Student: The target is a bacterial HicB family protein: MITMRYGKYIASVEFDQQAGILYGEVTNLNDVVTFQGRSVSELEQALKESIESYLNACARFGKEPERPYTGVFQVRIRPEVHRWAVMAAQSEGKSLNKWVSEKLEEALKGEHRIANDQPVR

The starting minibinder is: RLRLNLFILRGDDAPKAIIGVTNDDDDGGTTERYLVVEFPDDDDDETVDVIEEDDDPELLPDLRSDLIRIRRNRSRRFGYRAELVPED

The two are predicted to dock like this:
Amino acid sequence: MITMRYGKYIASVEFDQQAGILYGEVTNLNDVVTFQGRSVSELEQALKESIESYLNACARFGKEPERPYTGVFQVRIRPEVHRWAVMAAQSEGKSLNKWVSEKLEEALKGEHRIANDQPVR
Amino acid sequence: RLRLNLFILRGDDAPKAIIGVTNDDDDGGTTERYLVVEFPDDDDDETVDVIEEDDDPELLPDLRSDLIRIRRNRSRRFGYRAELVPED
């Protein structure tokens, strides 16, 4: 998977050989923001311009722009669960962050949503 | 030269598909117009219906919205892009 960043926005990129373009989507928003280019340099500029256009569109249509998901958050859990997680991570030779991250990815495996993001009819 | 950007804006209301059309002029200015569009029901139909325009329809008055096409890339989370096709 190829990723690209602009500020706090993260995008994934792929080559669309049939169209002869690089195609990208911002991945840490629920809103959809797309961009495209024919070279890495063009794609970097296209990402920047698309984010700027997205923010302008939000202002124009009276929608608060989403804050990108950072991957950093707090969770409140029972203290004994916290202790158990620390012990489990240590037994596997992992930091608590790495252990928790892997468990979350495991729990979401196969839960990948193929959402229809088209505003429907 | 015109650039098209395709967005889906999600909020409390139904999602809106937006095409941002941007023109950079030679004087360093930038003009941008927004179209609210409706995607076709049929995957073989690549045209869009413009159902709402932005507040200033005099922006980019020569824009041929009937030449806008939606292209699908089925391997992606969203997988659509907009492009302006040449006349003829």

Every structure and binding outcome here comes from computation, with nothing measured.

Take F7I/S75D. The binder's Phe7 rests against target Val33, Ser53 and Tyr54, and its Ser75 hydrogen-bonds to target Glu14. Will the target be bound less tightly?

Tutor: Yes, less tightly, by prediction. Ile7 keeps those neighbors, but Asp75 loses the hydrogen bond and the binder shifts. Aspartate may be repelled by Glu14, and isoleucine may fill the site less well than a ring.

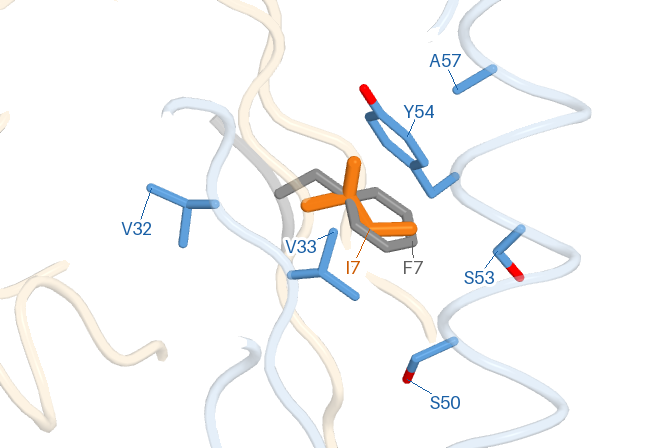
F7I beside target Val33, Ser53 and Tyr54, with the old side chain gray, the new one orange and target residues blue. Dashes in these pictures mark polar contacts in a single prediction; the description keeps to bonds found in a majority of the models.

Student: F7I/I70Y pairs that Phe7 substitution with one at binder Ile70, which has no lasting target contact. Would swapping the parent for this variant improve our hit?

Tutor: No, it's a predicted setback. Ile7 loses target Val33, Tyr70 finds no partner, and the binder moves again. Both F7I variants fare worse, suggesting the ring matters, though neither isolates it.

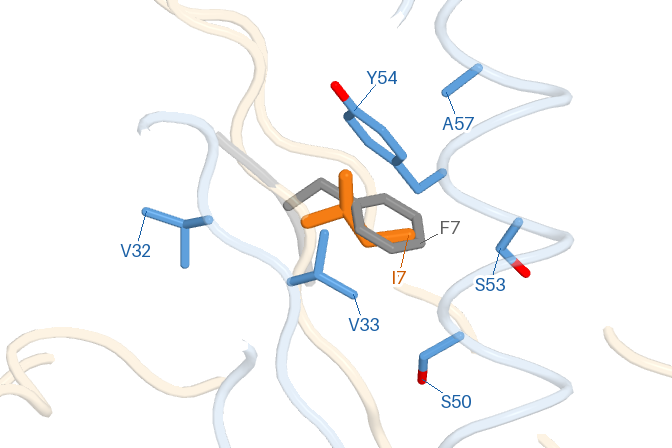
F7I with target Val33, Ser53 and Tyr54.

Student: The binder's Pro40 makes no regular contact, while its Arg77 forms a salt bridge with target Asp117. Does P40I/R77K leave affinity intact?

Tutor: No, predicted affinity drops. Ile40 engages nothing, and Lys77 only grazes target Asn116. Lysine keeps the charge but not the bridge; removing proline could also loosen the binder's loop.

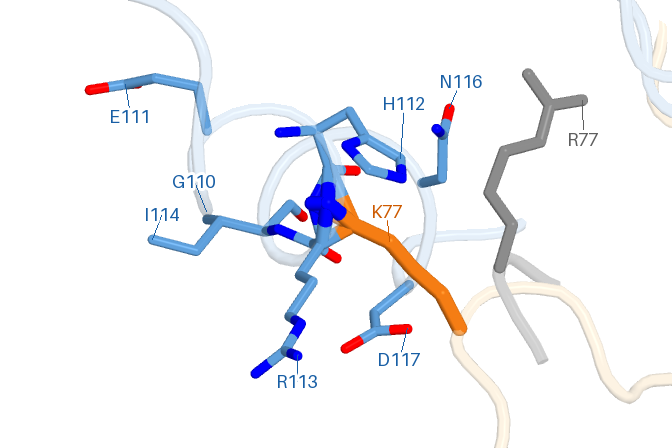
R77K near target Asn116 and Asp117.

Student: Binder Val36 lies against target Phe61, and binder Ala82 brushes target Gln36. Briefly: V36I/A82Q and binding?

Tutor: It greatly impairs predicted binding, and no reliable complex emerges. Both side chains grow, so crowding is possible, but there are no trustworthy contacts to check.

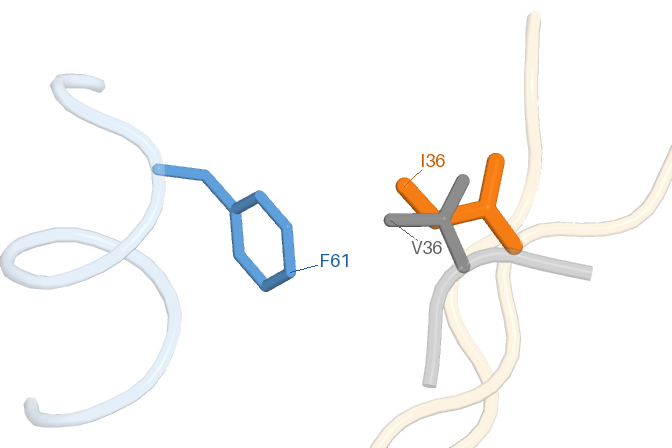
V36I beside target Phe61.

Student: The binder's Arg3 lies along target Glu49 in a salt bridge, and its Asn73 hydrogen-bonds to target Glu14. Does R3A/N73R help or hurt?

Tutor: It hurts, in the model. Arg73 gains a salt bridge with Glu14 and leans on target Tyr23, but Ala3 loses Glu49. The new charge pair may not repay the old one.

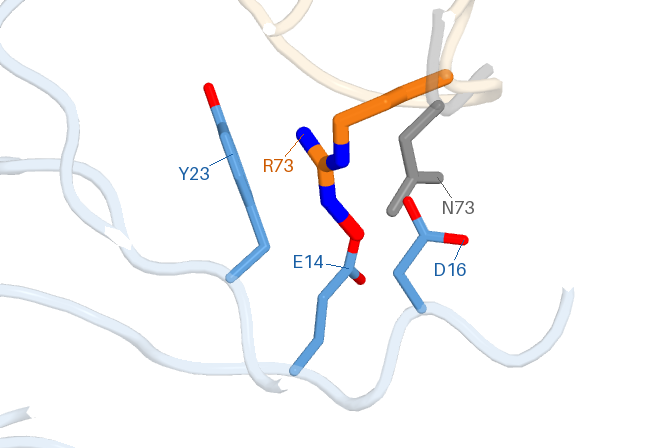
N73R with target Glu14, Asp16 and Tyr23.

Student: Neither Gly11 nor Phe39, both in binder loops, consistently touches the target. Is binding expected to be less tight after G11Y/F39Q?

Tutor: Yes, much less tight. Tyr11 reaches target Lys63 and hydrogen-bonds to the backbone of target Phe61, while Gln39 finds nothing. Binder Arg10 loses its backbone bond to Lys63, so perhaps replacing the flexible glycine distorts that loop.

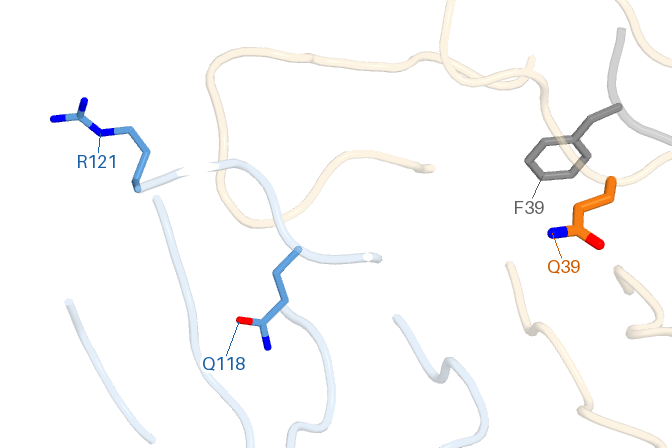
F39Q near target Gln118 and Arg121.

Student: Binder Arg76 hydrogen-bonds to target Ser12, lies against target Tyr23 and Glu14, and forms a salt bridge with the latter. Binder Leu84 has no regular partner. Would swapping the parent for R76H/L84Q improve our hit?

Tutor: Yes, a predicted improvement, and this becomes the parent. His76 still rests against Glu14 and Tyr23, hydrogen-bonding to Glu14, while Gln84 stays out of contact. A compact polar ring may suit this surface, but either substitution could be responsible.

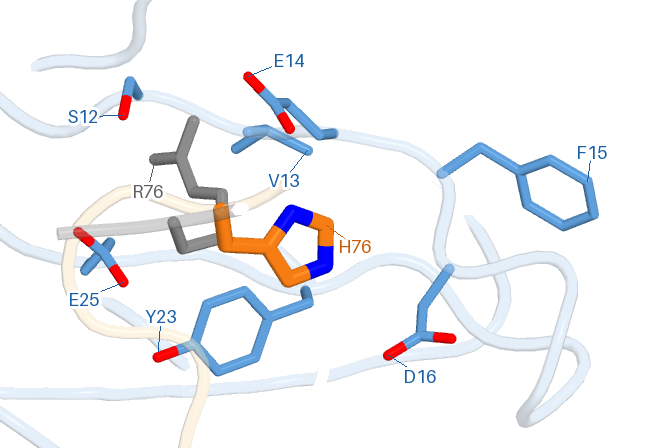
R76H with target Ser12, Glu14 and Tyr23.

Student: In this parent, binder Asp54 just grazes target Arg60, and binder Arg74 has no settled contact. Does D54L/R74S leave affinity intact?

Tutor: No, computed affinity drops. Leu54 meets target Phe61 and Ser74 engages nothing, while binder Phe78 loses its backbone bond to target Glu25 and its contact with target Thr34. Disturbing that loop may outweigh the new hydrophobic contact.

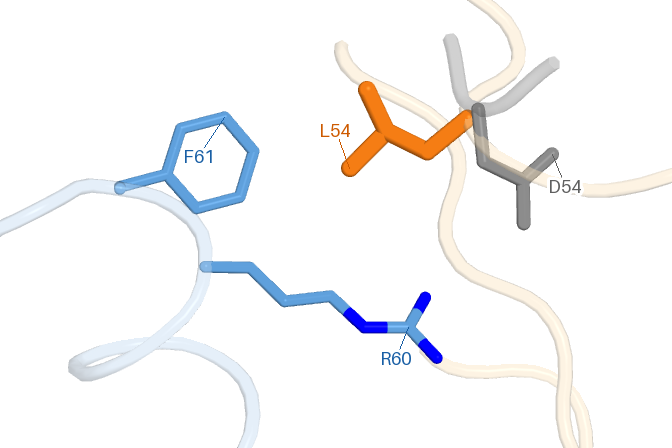
D54L beside target Arg60 and Phe61.

Student: The binder's Arg1 sits near another positive charge, target Arg38, and its Glu52 brushes target Phe61. Briefly: R1Q/E52L and binding?

Tutor: Essentially no predicted effect, so the parent stays. Gln1 removes the like-charge pairing, and Leu52 still only skims Phe61. Both positions seem peripheral.

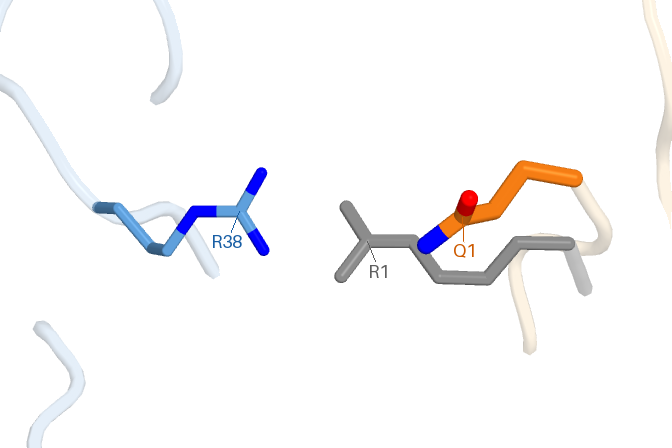
R1Q near target Arg38.

Student: Binder Leu9 nestles against target Tyr54 and Cys58, whereas binder Ile51 has no regular target contact. Does L9H/I51M help or hurt?

Tutor: It hurts badly in the prediction, which yields no dependable binding arrangement. Polar histidine probably suits that hydrophobic patch poorly, although Met51 could also disturb the binder's fold.

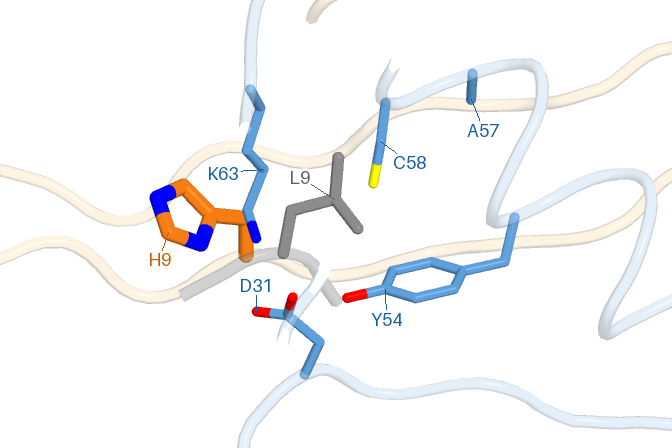
L9H with target Tyr54, Ala57 and Cys58.

Student: Lys16 and Val37 lie in binder strands, neither consistently touching the target. Will the target be bound less tightly after K16E/V37L?

Tutor: Yes, far less tightly, the model suggests. Glu16 merely grazes target Phe61, and Leu37 has no partner. Backbone bonds from binder Phe78 to target Glu25 and binder Gly79 to target Tyr23 disappear, but the contacts don't reveal why.

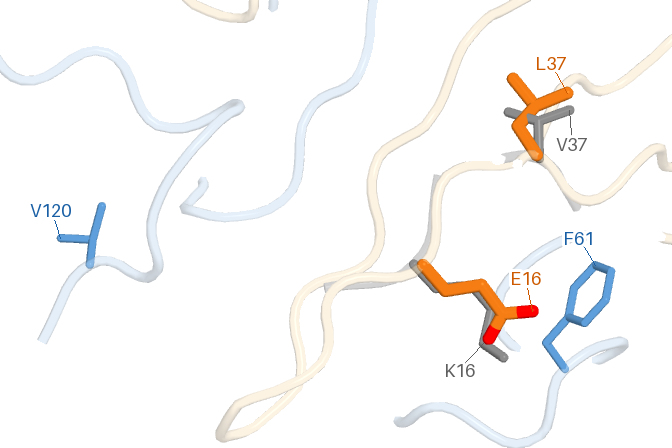
K16E/V37L with target Phe61 and Val120.

Student: Binder Phe7 covers target Val33, Ser53 and Tyr54. Binder Tyr34 hydrogen-bonds to Ser53 and lies along target Asn56, Ala57, Arg60 and Phe61. Would swapping the parent for F7Q/Y34Q improve our hit?

Tutor: No, it's a large predicted setback, with no credible placement of the binder. Glutamine can hydrogen-bond, but presumably cannot replace broad aromatic surfaces against the target's helix. Each ring's share is unknown.

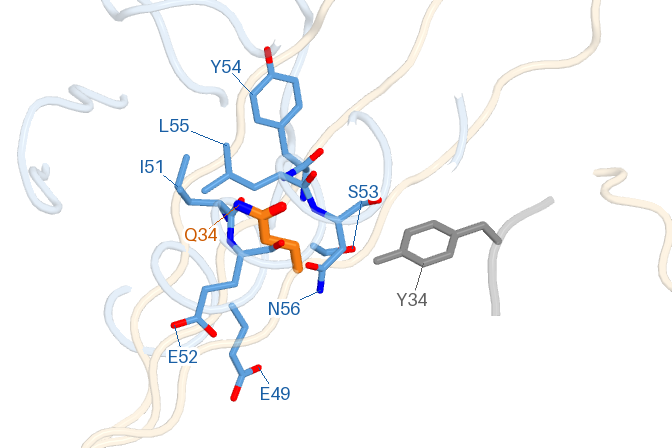
Y34Q near target Ser53, Tyr54 and Asn56, with the variant laid onto the parent's pose.

Student: The binder's Gly29 brushes target Glu49, and its Gly79 makes backbone hydrogen bonds to target Tyr23 and Glu25. Does G29A/G79A leave affinity intact?

Tutor: No, modelled affinity drops. Neither alanine holds a target contact. Glycine permits backbone angles that alanine resists, which may be what position 79 needs to meet the target's strand.

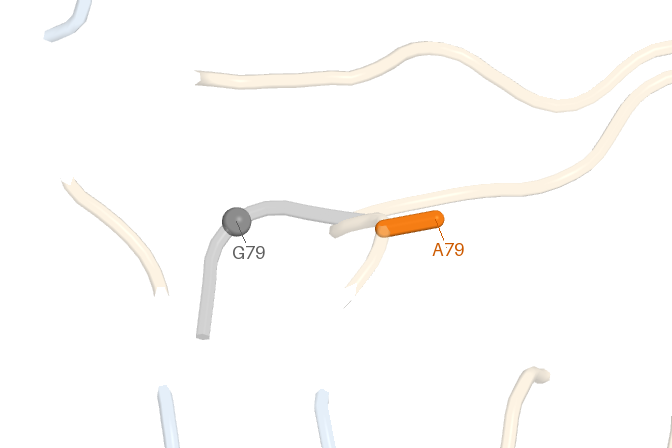
G79A, with the parent laid onto the variant's pose and no target residue close enough to draw.

Student: Binder Pro40 has no lasting contact, and binder Asp41 lightly touches target Arg121. Briefly: P40V/D41E and binding?

Tutor: It severely impairs predicted binding, leaving the complex uncertain. Both variants replacing Pro40 fare worse, so proline may shape this loop, but each carries another substitution.

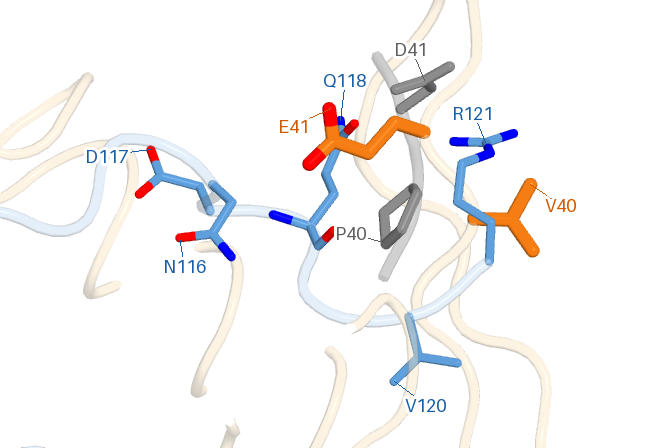
P40V/D41E near target Asp117, Val120 and Arg121, with the variant laid onto the parent's pose.

Student: Binder Ile8 rests against target Val32, their backbones hydrogen-bonded. Binder Arg77 now only skims target Ser12, Glu25 and Thr27. Does I8F/R77K help or hurt?

Tutor: It's predicted to hurt greatly. Phe8 keeps the Val32 contacts and adds target Pro119, while Lys77 grazes target Glu25, Thr27 and Ile114. The binder shifts, and its Leu9 loses target Cys58. The bulkier ring might force that movement, though lysine could contribute.

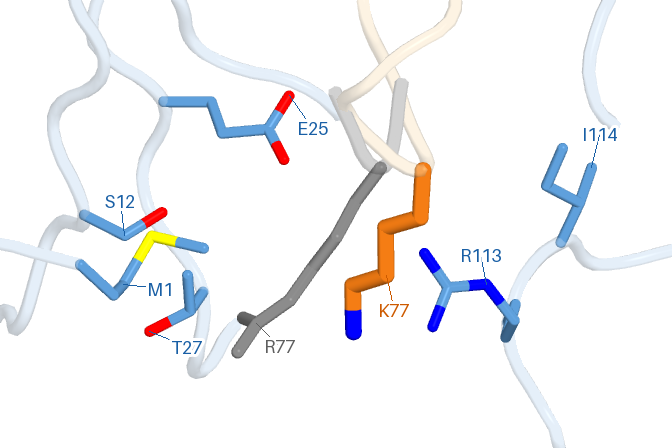
R77K with target Ser12, Glu25, Thr27 and Ile114.

Student: E53M/R77F replaces the same lightly engaged arginine, plus binder Glu53, which has no regular partner. Will the target be bound less tightly?

Tutor: Yes, much less tightly, as computed. Met53 finds nothing, and Phe77 only brushes target Glu25, Val32 and Gln118 through Val120 as the binder repositions. Neither lysine nor phenylalanine has fared well here, hinting that arginine's hydrogen-bonding head is useful, though this position never changes alone.

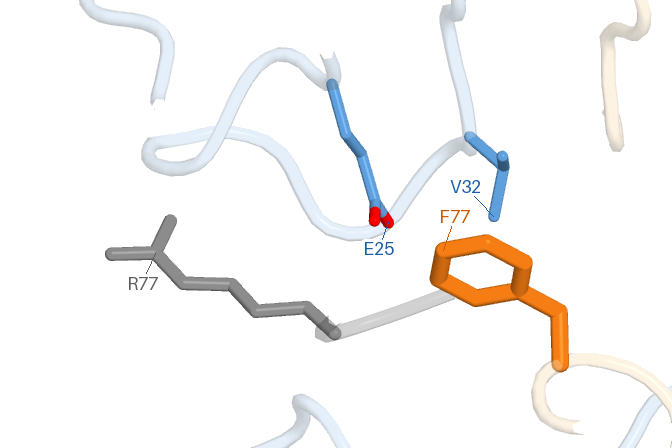
R77F near target Glu25 and Val32, with the parent laid onto the variant's pose.

Student: Binder Arg1 remains close to target Arg38, and binder Asn73 now hydrogen-bonds to target Asp16. Would swapping the parent for R1S/N73T improve our hit?

Tutor: Yes, a predicted improvement, and it becomes the parent. Ser1 removes the like-charge pairing, and Thr73 settles against target Tyr23, although binder His76 loses target Glu14. Threonine's methyl group may suit the tyrosine ring. Removing Arg1 brought no gain in R1Q/E52L, which points tentatively toward Thr73 without isolating it.

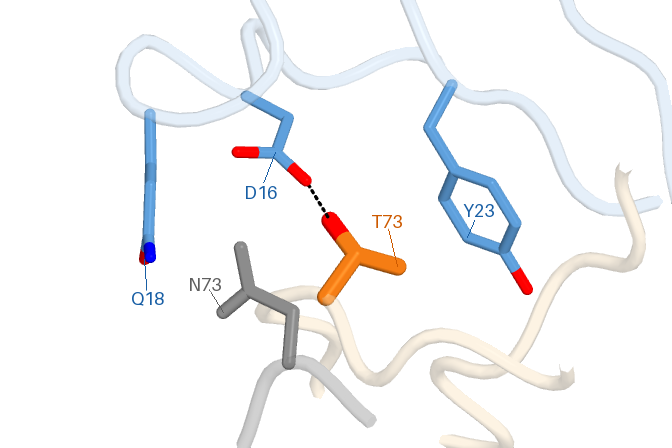
N73T with target Asp16, Gln18 and Tyr23.

Student: Which design is best overall?

Tutor: The one carrying R1S/N73T/R76H/L84Q, with a confidently modelled interface and far better predicted binding than the start: SLRLNLFILRGDDAPKAIIGVTNDDDDGGTTERYLVVEFPDDDDDETVDVIEEDDDPELLPDLRSDLIRIRRTRSHRFGYRAEQVPED

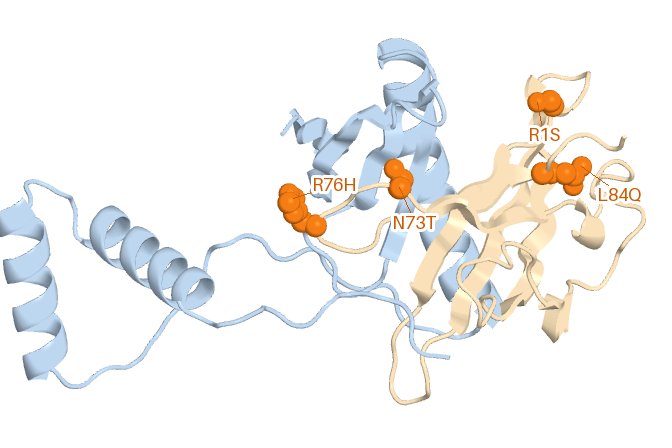
The final complex, with the target pale blue, the binder pale orange and side chains that differ from the start as orange spheres.

Student: What does this target want from a binder?

Tutor: The predictions favor backbone hydrogen bonding along its strands: binder Leu6 and Ile8 pair with target Thr34 and Val32, and binder residues 78 to 80 meet target Tyr23 and Glu25, apparently best with glycine at 79.

Against the target's helix, they favor aromatic rings at binder positions 7 and 34 and aliphatic side chains at 9 and 36, covering target Ser53, Tyr54, Ala57 and Phe61. At the edges, they favor binder Arg3 opposite target Glu49, binder Thr73 and Arg81 against target Tyr23, and binder Arg77, which hydrogen-bonds to the backbone of target Val26. His76 and Gln84 belong to an improved variant, but neither holds a steady contact in the final complex.

They disfavor polar replacements at binder positions 7, 9 and 34, extra bulk at 8 and 36, and losing Gly11, Pro40 or Gly79. Because substitutions come in pairs, each preference is an inference, and extra contacts alone do not ensure better predicted binding.